# Shaping a nanobody against a Novosphingobium cupin protein

The starting design is a 123-residue nanobody whose three binding loops, CDR1, CDR2 and CDR3, rest on strands and loops of a cupin domain-containing protein from an unclassified Novosphingobium. All structures and binding outcomes here are computed, not measured.

Target sequence: MFEALGGDVLKVPVTGSAVLRGGGDWRPSDTPGFWVKPLVEDADAGVRTWLMKSDPGANSALHSHGEIEQIYVLEGQFSDAEASYGPGDFIVRAPGAPHLTTCEAGSLSLVIYSPDARSRA

Starting design: QVQLQESGGGLVQAGGSLRLSCTASGRTYSIARMGWFRQAPGKEREFVATVMVLFGLPDYADSVKGRFTISRDNAKNTVYLQMNSLKPEDTAVYYCAASETLFASRKEEYYYWGQGTQVTVSS

Backbone model:
Amino acid sequence: MFEALGGDVLKVPVTGSAVLRGGGDWRPSDTPGFWVKPLVEDADAGVRTWLMKSDPGANSALHSHGEIEQIYVLEGQFSDAEASYGPGDFIVRAPGAPHLTTCEAGSLSLVIYSPDARSRA
Amino acid sequence: QVQLQESGGGLVQAGGSLRLSCTASGRTYSIARMGWFRQAPGKEREFVATVMVLFGLPDYADSVKGRFTISRDNAKNTVYLQMNSLKPEDTAVYYCAASETLFASRKEEYYYWGQGTQVTVSS
């Protein structure tokens, strides 16, 4: 039996496949201009996948976090201290790497957060 | 490398309100999630509310949803816990905690802790 997912966030299914149909709400962040849409959030499986949308002019403060971050740019453009990224670019950020994000024109990205298995030692 | 300082605890009647504050100093850019745990006498320290610092996305324990609100002051590295409609079972030492992990949910994933502030709710 397939799960119905009217805007819900997926878990990793025990068997087969699960689908999140398009739609669902963007959650505003408390950082102006950043919006998130969780697609998969499964703490037990260690899987966190979001869509992330940045409005034109959005900026983040300098930040770091322990998860490995992988970003695929779908639309628009964003920058960090190292480069600007556009559609089709794929970025992997090391755990703990400090970064900030600027976004002059707006962007849409797929973002995957994974635990760093090396840090569990 | 990160220091946390709480304030705002005290004694309040059931149905009343309190506001806790926690200010971070030191290497604050490495704080990914910050918030509050509490410990009643003879019990394990338990999750109350945290916020993902980068985006201000909150998470709440079921027992406090609708009554407690976590918020942050972007300029001051400070989080607040507004506690409304307080009940005697909310009595505990409230600890500010911070993690370098965005999705930290268990107390073992929080490495920085404040000294704690007592909240006592009398019936």
């Amino acid at each position: 039996m397939f799960e119905a997912l009217g805007g819900d966030v997926l878990k990793v299914p025990v068997t087969g496949s699960a689908v999140l149909r398009g739609g669902g709400d963007w959650r505003p962040s408390d950082t102006p201009g950043f919006w998130v849409k969780p697609l998969v959030e499964d703490a037990d499986a260690g899987v966190r996948t979001w869509l992330m949308k940045s409005d034109p002019g959005a900026n983040s403060a300098l930040h770091s976090h322990g998860e490995i971050e992988q970003i695929y740019v779908l639309e628009g453009q964003f920058s960090d201290a190292e480069a600007s990224y556009g559609p089709g670019d794929f970025i992997v950020r090391a755990p703990g790497a400090p970064h900030l994000t600027t976004c002059e024109a707006g962007s849409l990205s797929l973002v995957i957060y994974s635990p760093d298995a090396r840090s569990r030692a | 490398q990160v220091q946390l300082q709480e304030s705002g605890g005290g004694l309040v009647q059931a149905g009343g309100s309190l506001r806790l504050s926690c200010t971070a100093s030191g290497r604050t850019y490495s704080i990914a999630r910050m918030g509050w745990f509490r410990q009643a006498p003879g019990k394990e320290r338990e999750f109350v509310a945290t916020v993902m610092v980068l985006f201000g996305l909150p998470d709440y324990a079921d027992s406090v949803k609708g009554r407690f609100t976590i918020s942050r002051d972007n300029a001051k590295n400070t989080v607040y816990l507004q506690m409304n409609s307080l009940k005697p079972e909310d009595t505990a030492v409230y600890y500010c905690a911070a993690s370098e992990t965005l999705f930290a949910s268990r107390k073992e994933e929080y490495y920085y802790w404040g000294q704690g502030t007592q909240v006592t709710v009398s019936s």

Numbering runs sequentially along each chain, without an antibody scheme. In CDR1, Y29 lies against target L62, H63, S64 and P98. In CDR2, M52, F55 and L57 gather around target W50, while CDR3 runs along target H65 to E67 and reaches R48 and Y113. Each candidate is made from the working design, the best so far, and compared with it.

## CDR2 and CDR3 around target H63 and E67

Q: Binder L54 touches target T31 and H63, and binder L102 touches target H65, E67 and Y113. Would L54H with L102R bind better or worse?

A: Far worse, by prediction, with no reliable pose. Both mutations make a hydrophobic contact polar, but their effects cannot be separated.

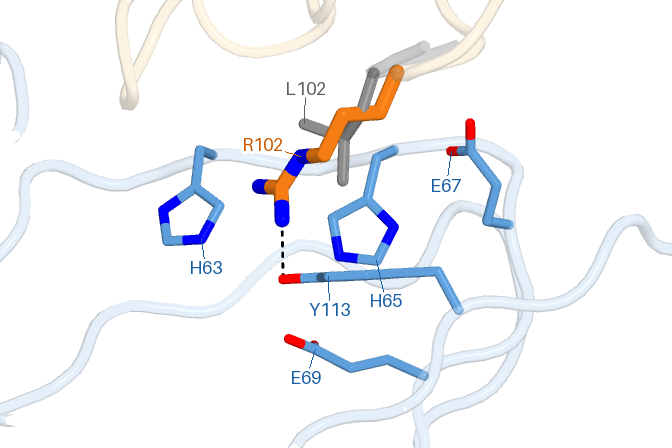
L102R, with the old side chain gray, the new one orange, and target H65, E67 and Y113 among the blue residues. Throughout, dashed lines are the polar contacts of just the one model drawn; the text goes by what most predictions agree on, which may be fewer bonds.

Q: Binder T101 rests on target E67, and binder F103 on target R48, W50, E67 and Y113. Does T101S with F103L strengthen the hold?

A: No, predicted binding is much weaker, and the binder's placement becomes uncertain. Shrinking both side chains may remove too much packing.

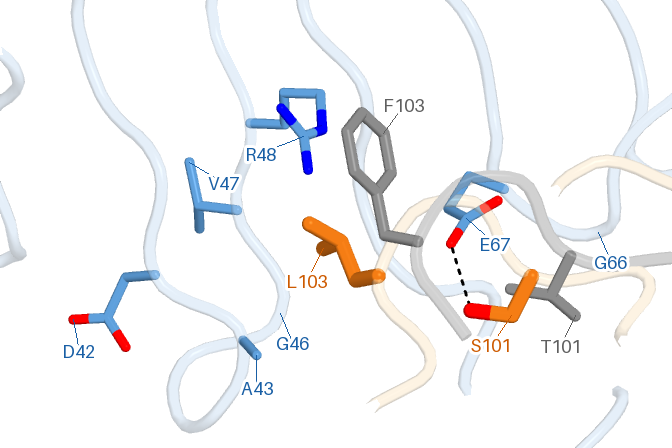
F103L and T101S beside target R48, G66 and E67.

Q: Does F103N alone, replacing that same ring, weaken the interaction?

A: No, the modelled interaction tightens, and F103N joins the working design. N103 keeps the backbone hydrogen bond to target E67 and adds bonds to target R48 and the G46 backbone. The pose shifts, rearranging CDR2 contacts too. A neutral amide probably suits these polar partners better than a ring does.

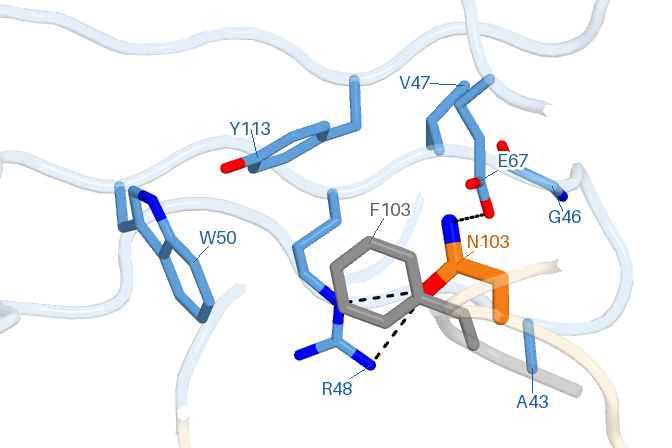
F103N among target G46, R48, W50 and E67.

## The three loops, from target S64 to W50

Q: Binder Y29 lies on target L62 to S64 and P98, and binder T101 on target E67. True or false: Y29F with T101S would boost affinity?

A: False; predicted affinity falls sharply. F29 keeps the same partners and S101 hydrogen-bonds to target E67, so the contacts do not explain so large a loss.

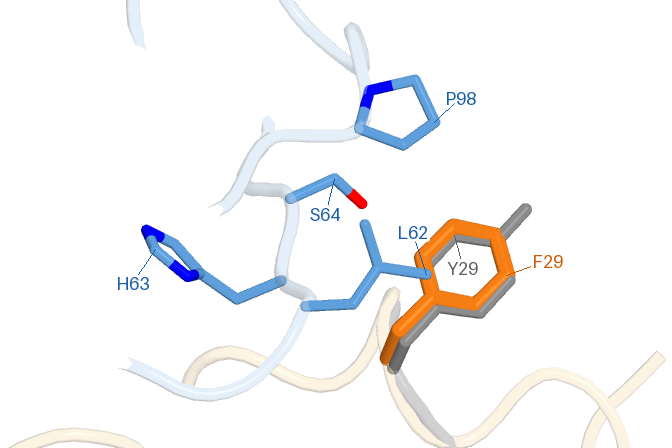
Y29F against target L62, H63, S64 and P98.

Q: Binder F55 leans on target W50 and M52, and binder N103 bonds to target G46, R48 and E67. Would F55A with N103D bind better or worse?

A: Much worse in the model, which finds no dependable pose. Losing the ring could be responsible, as could bringing a negative charge near target E67.

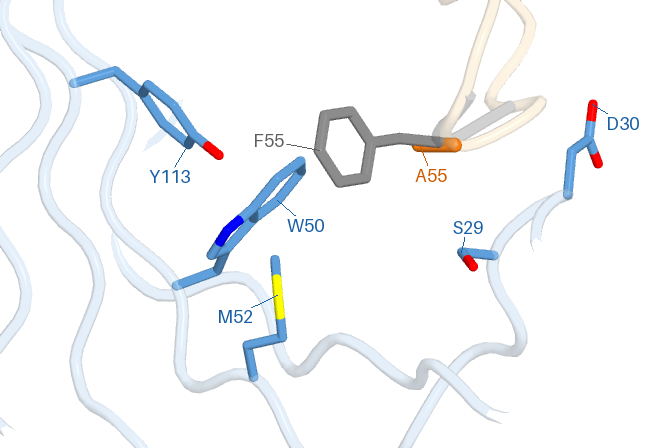
F55A, overlaid on the earlier pose, near target D30, W50 and M52.

Q: Binder F55 and E100 make backbone hydrogen bonds with target D30 and G66, respectively. Does F55Y with E100G strengthen the hold?

A: No, expected binding is far weaker, with no trustworthy placement. The added hydroxyl may fit poorly, or glycine may loosen CDR3.

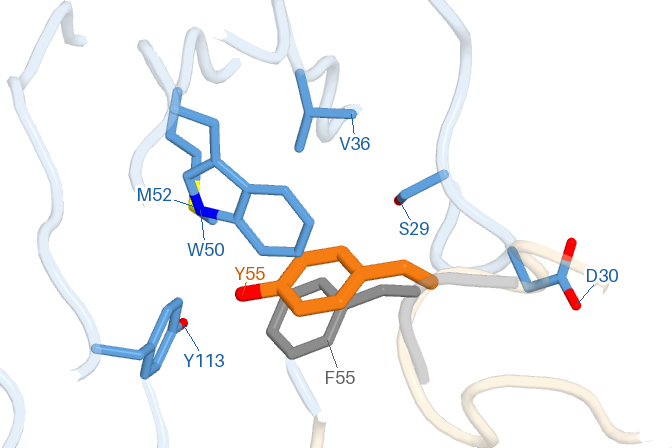
F55Y, overlaid on the earlier pose, near target V36, W50 and M52.

Q: Binder Y29 covers target L62 to S64, and binder N103 engages target G46 and R48. Does Y29F with N103F weaken the interaction?

A: Yes, the computed interaction weakens. F29 keeps its partners, while the pose shifts and F103 returns to target W50 and Y113. Giving up the amide's hydrogen bonds is a likely cost, given the result for F103N alone.

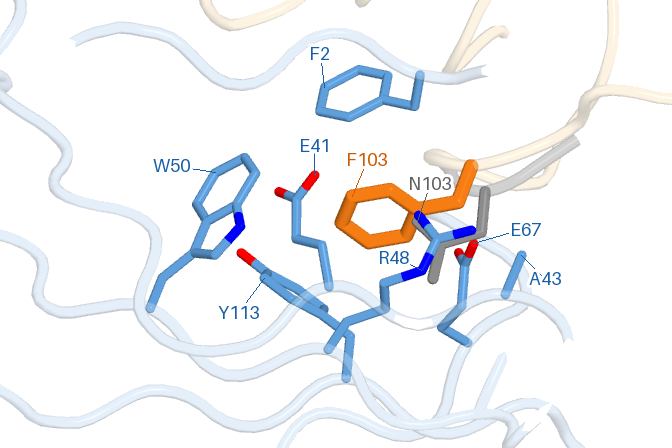
N103F among target R48, W50, E67 and Y113.

Q: Binder L102 nestles against target H65, E67 and Y113. True or false: L102K would boost affinity?

A: False; predicted affinity drops steeply, and no convincing pose emerges. Despite the nearby glutamate, this spot seems to prefer hydrophobic packing to positive charge, consistent with the earlier candidate carrying L102R.

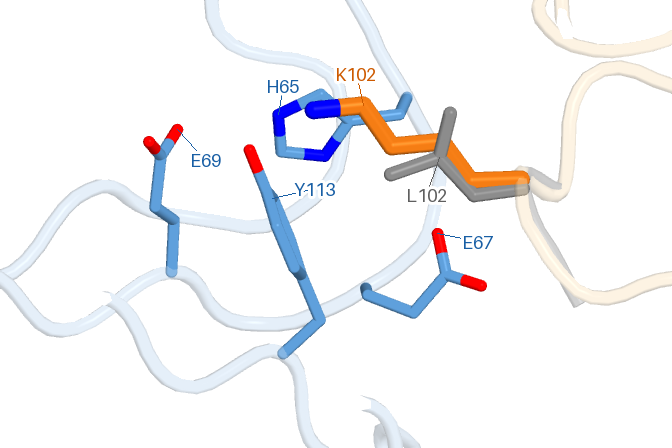
L102K, overlaid on the earlier pose, near target H65, E67 and Y113.

Q: Binder N103 bonds to target G46 and R48, and binder E109 forms a salt bridge with target R120. Would N103L with E109D bind better or worse?

A: Far worse, as computed, with the pose unresolved. Leucine cannot make the amide's hydrogen bonds, and the shorter aspartate may not reach its partner. Either could matter.

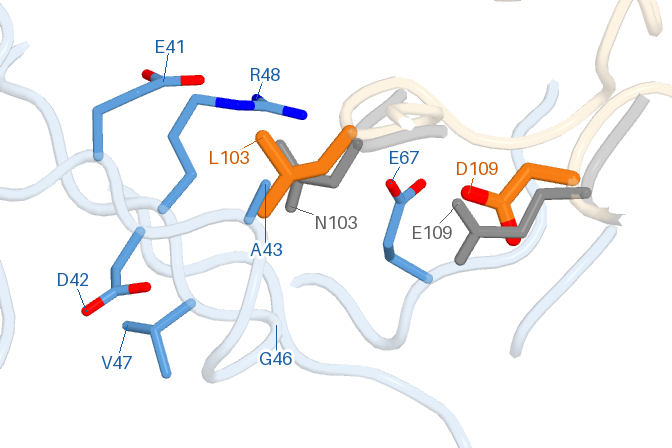
N103L and E109D with target G46, R48 and E67.

Q: Binder F55 presses on target W50 and M52. Does F55I strengthen the hold?

A: No, predicted binding gets weaker. I55 touches target S29, V36 and W50 but no longer target M52, suggesting that it leaves hydrophobic space unfilled.

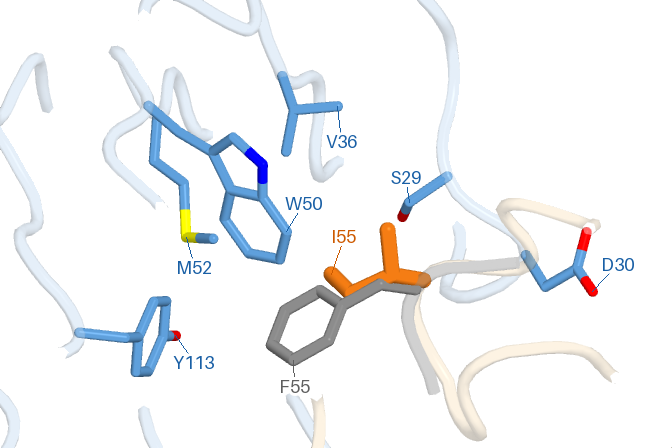
F55I beside target S29, V36, W50 and M52.

Q: Binder Y29 lies across target L62 to S64 and P98, while binder S30 only grazes target S64. Does Y29H with S30D weaken the interaction?

A: Yes, severely in the model, leaving no credible pose. A smaller, more polar ring may suit leucine and proline poorly, though the new charge could also contribute.

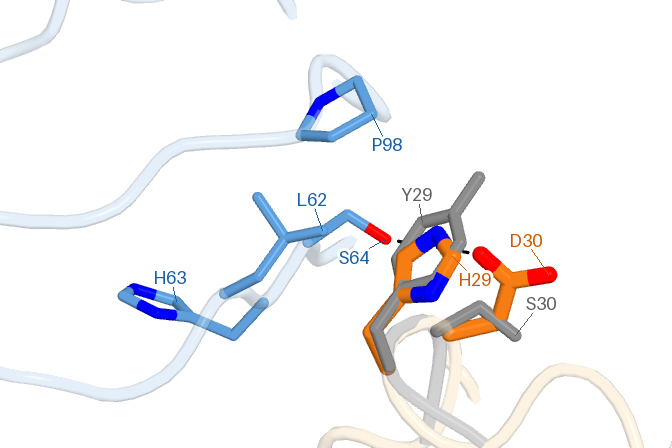
Y29H and S30D near target L62, S64 and P98.

## The surface around target T31 and H63

Q: Binder L54 bonds through its backbone to target D30 and T31 and touches target H63, while binder T101 meets target E67. True or false: L54F with T101S would boost affinity?

A: False; expected affinity goes down. F54 adds packing against target T31 and S60 but loses the D30 bond. S101 hydrogen-bonds to target E67, and binder N103 stops packing against target G46. Neither mutation can be singled out.

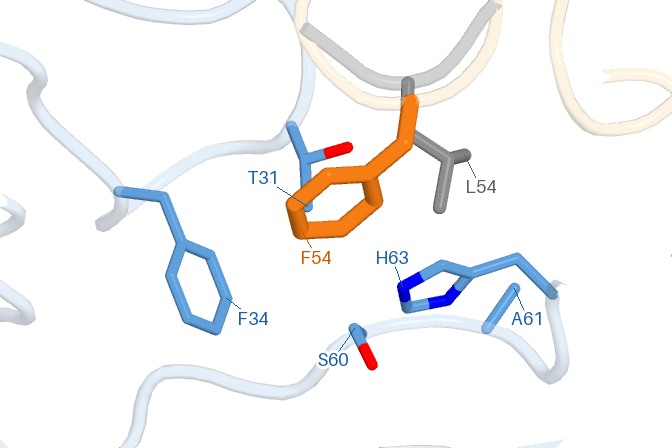
L54F among target T31, F34, S60 and H63.

Q: Binder F55 contacts target D30, W50 and M52, and binder T101 contacts target E67. Would F55W with T101Y bind better or worse?

A: Better, by prediction, and both enter the working design. W55 loses the backbone bond to target D30 but spreads over target S29, T31, F34, W50 and M52. Y101 covers target G66 as well as E67. Broader aromatic packing at either position may explain the gain.

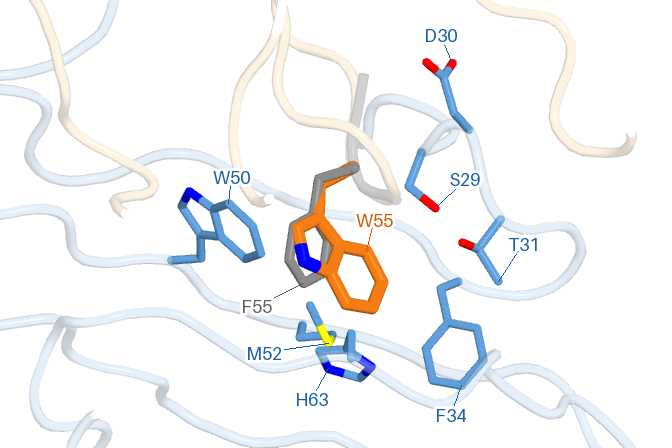
F55W among target S29, T31, F34, W50 and M52.

Q: Binder L54 contacts target T31 and H63, and binder S105 just brushes target A43 and D44. Does L54W with S105N strengthen the hold?

A: No, computed binding is far weaker, with no reliable pose. Adjacent tryptophans at binder positions 54 and 55 may crowd each other, although S105N could share the blame.

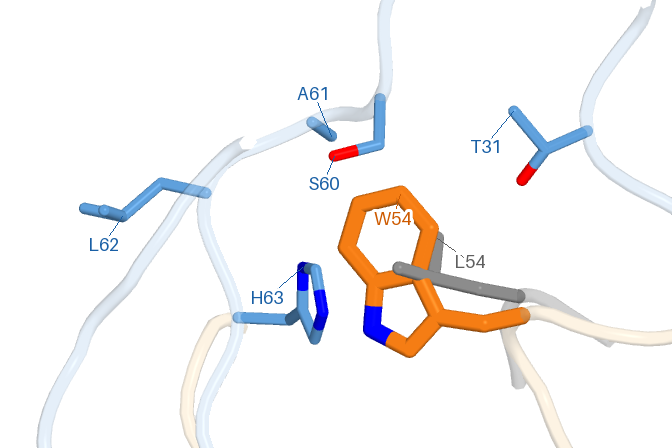
L54W, overlaid on the earlier pose, near target T31, S60 and H63.

Q: Binder Y29 still touches target L62 to S64 and P98. Does Y29F alone weaken the interaction?

A: No, the predicted interaction is essentially unaffected, and the working design keeps Y29. F29 loses only the contact with target H63, so the hydroxyl appears dispensable. That casts suspicion on T101S in their earlier pairing, though the background differed.

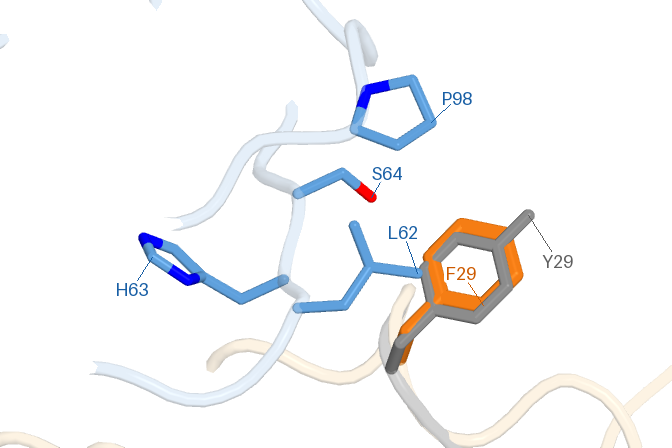
Y29F beside target L62, H63, S64 and P98.

Q: Binder L54 meets target T31 and H63, and binder W55 spans target S29, T31, F34, W50 and M52. True or false: L54W with W55I would boost affinity?

A: True, predicted affinity goes up, and both are kept. W54 reaches target F34, M52, S60 and H63. I55 lies on target S29, F34 and W50, its backbone bonding to target S29, D30 and T31. Binder G56 and P58 add backbone bonds to target D30 and R27, respectively. W54 and I55 each appeared in a losing candidate, so they probably complement each other: isoleucine makes room, and tryptophan covers target M52.

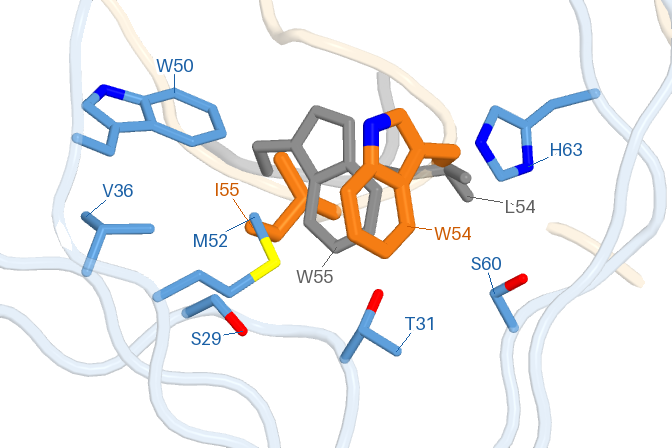
W55I and L54W among target S29, T31, W50, M52, S60 and H63.

## The whole interface

The best design carries L54W, F55I, T101Y and F103N, and is predicted to bind far better than the start.

Final design: QVQLQESGGGLVQAGGSLRLSCTASGRTYSIARMGWFRQAPGKEREFVATVMVWIGLPDYADSVKGRFTISRDNAKNTVYLQMNSLKPEDTAVYYCAASEYLNASRKEEYYYWGQGTQVTVSS

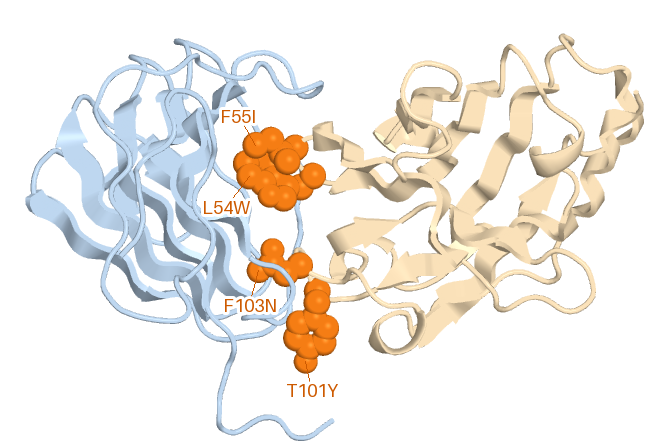
The final complex, with the target pale blue, the binder pale orange, and side chains that differ from the start as orange spheres.

In CDR2, the predictions favor one tryptophan and one branched hydrophobic neighbor at positions 54 and 55, best as W54 with I55. This pair covers target F34, W50, M52 and H63 while the binder's backbone bonds along target S29 to T31.

In CDR3, they favor leucine at 102 against target H65 and Y113, and a neutral amide at 103 for target G46 and R48. Tyrosine fits at 101, though its own contribution is not isolated. In CDR1, position 29 accepts tyrosine or phenylalanine over target L62 and P98.

The predictions argue against positive charge at binder position 102, and against shrinking 55 without enlarging 54. With less certainty, because these came alongside other mutations, they also disfavor serine at 101, leucine or aspartate at 103, histidine at 29 or 54, and tryptophan at both 54 and 55.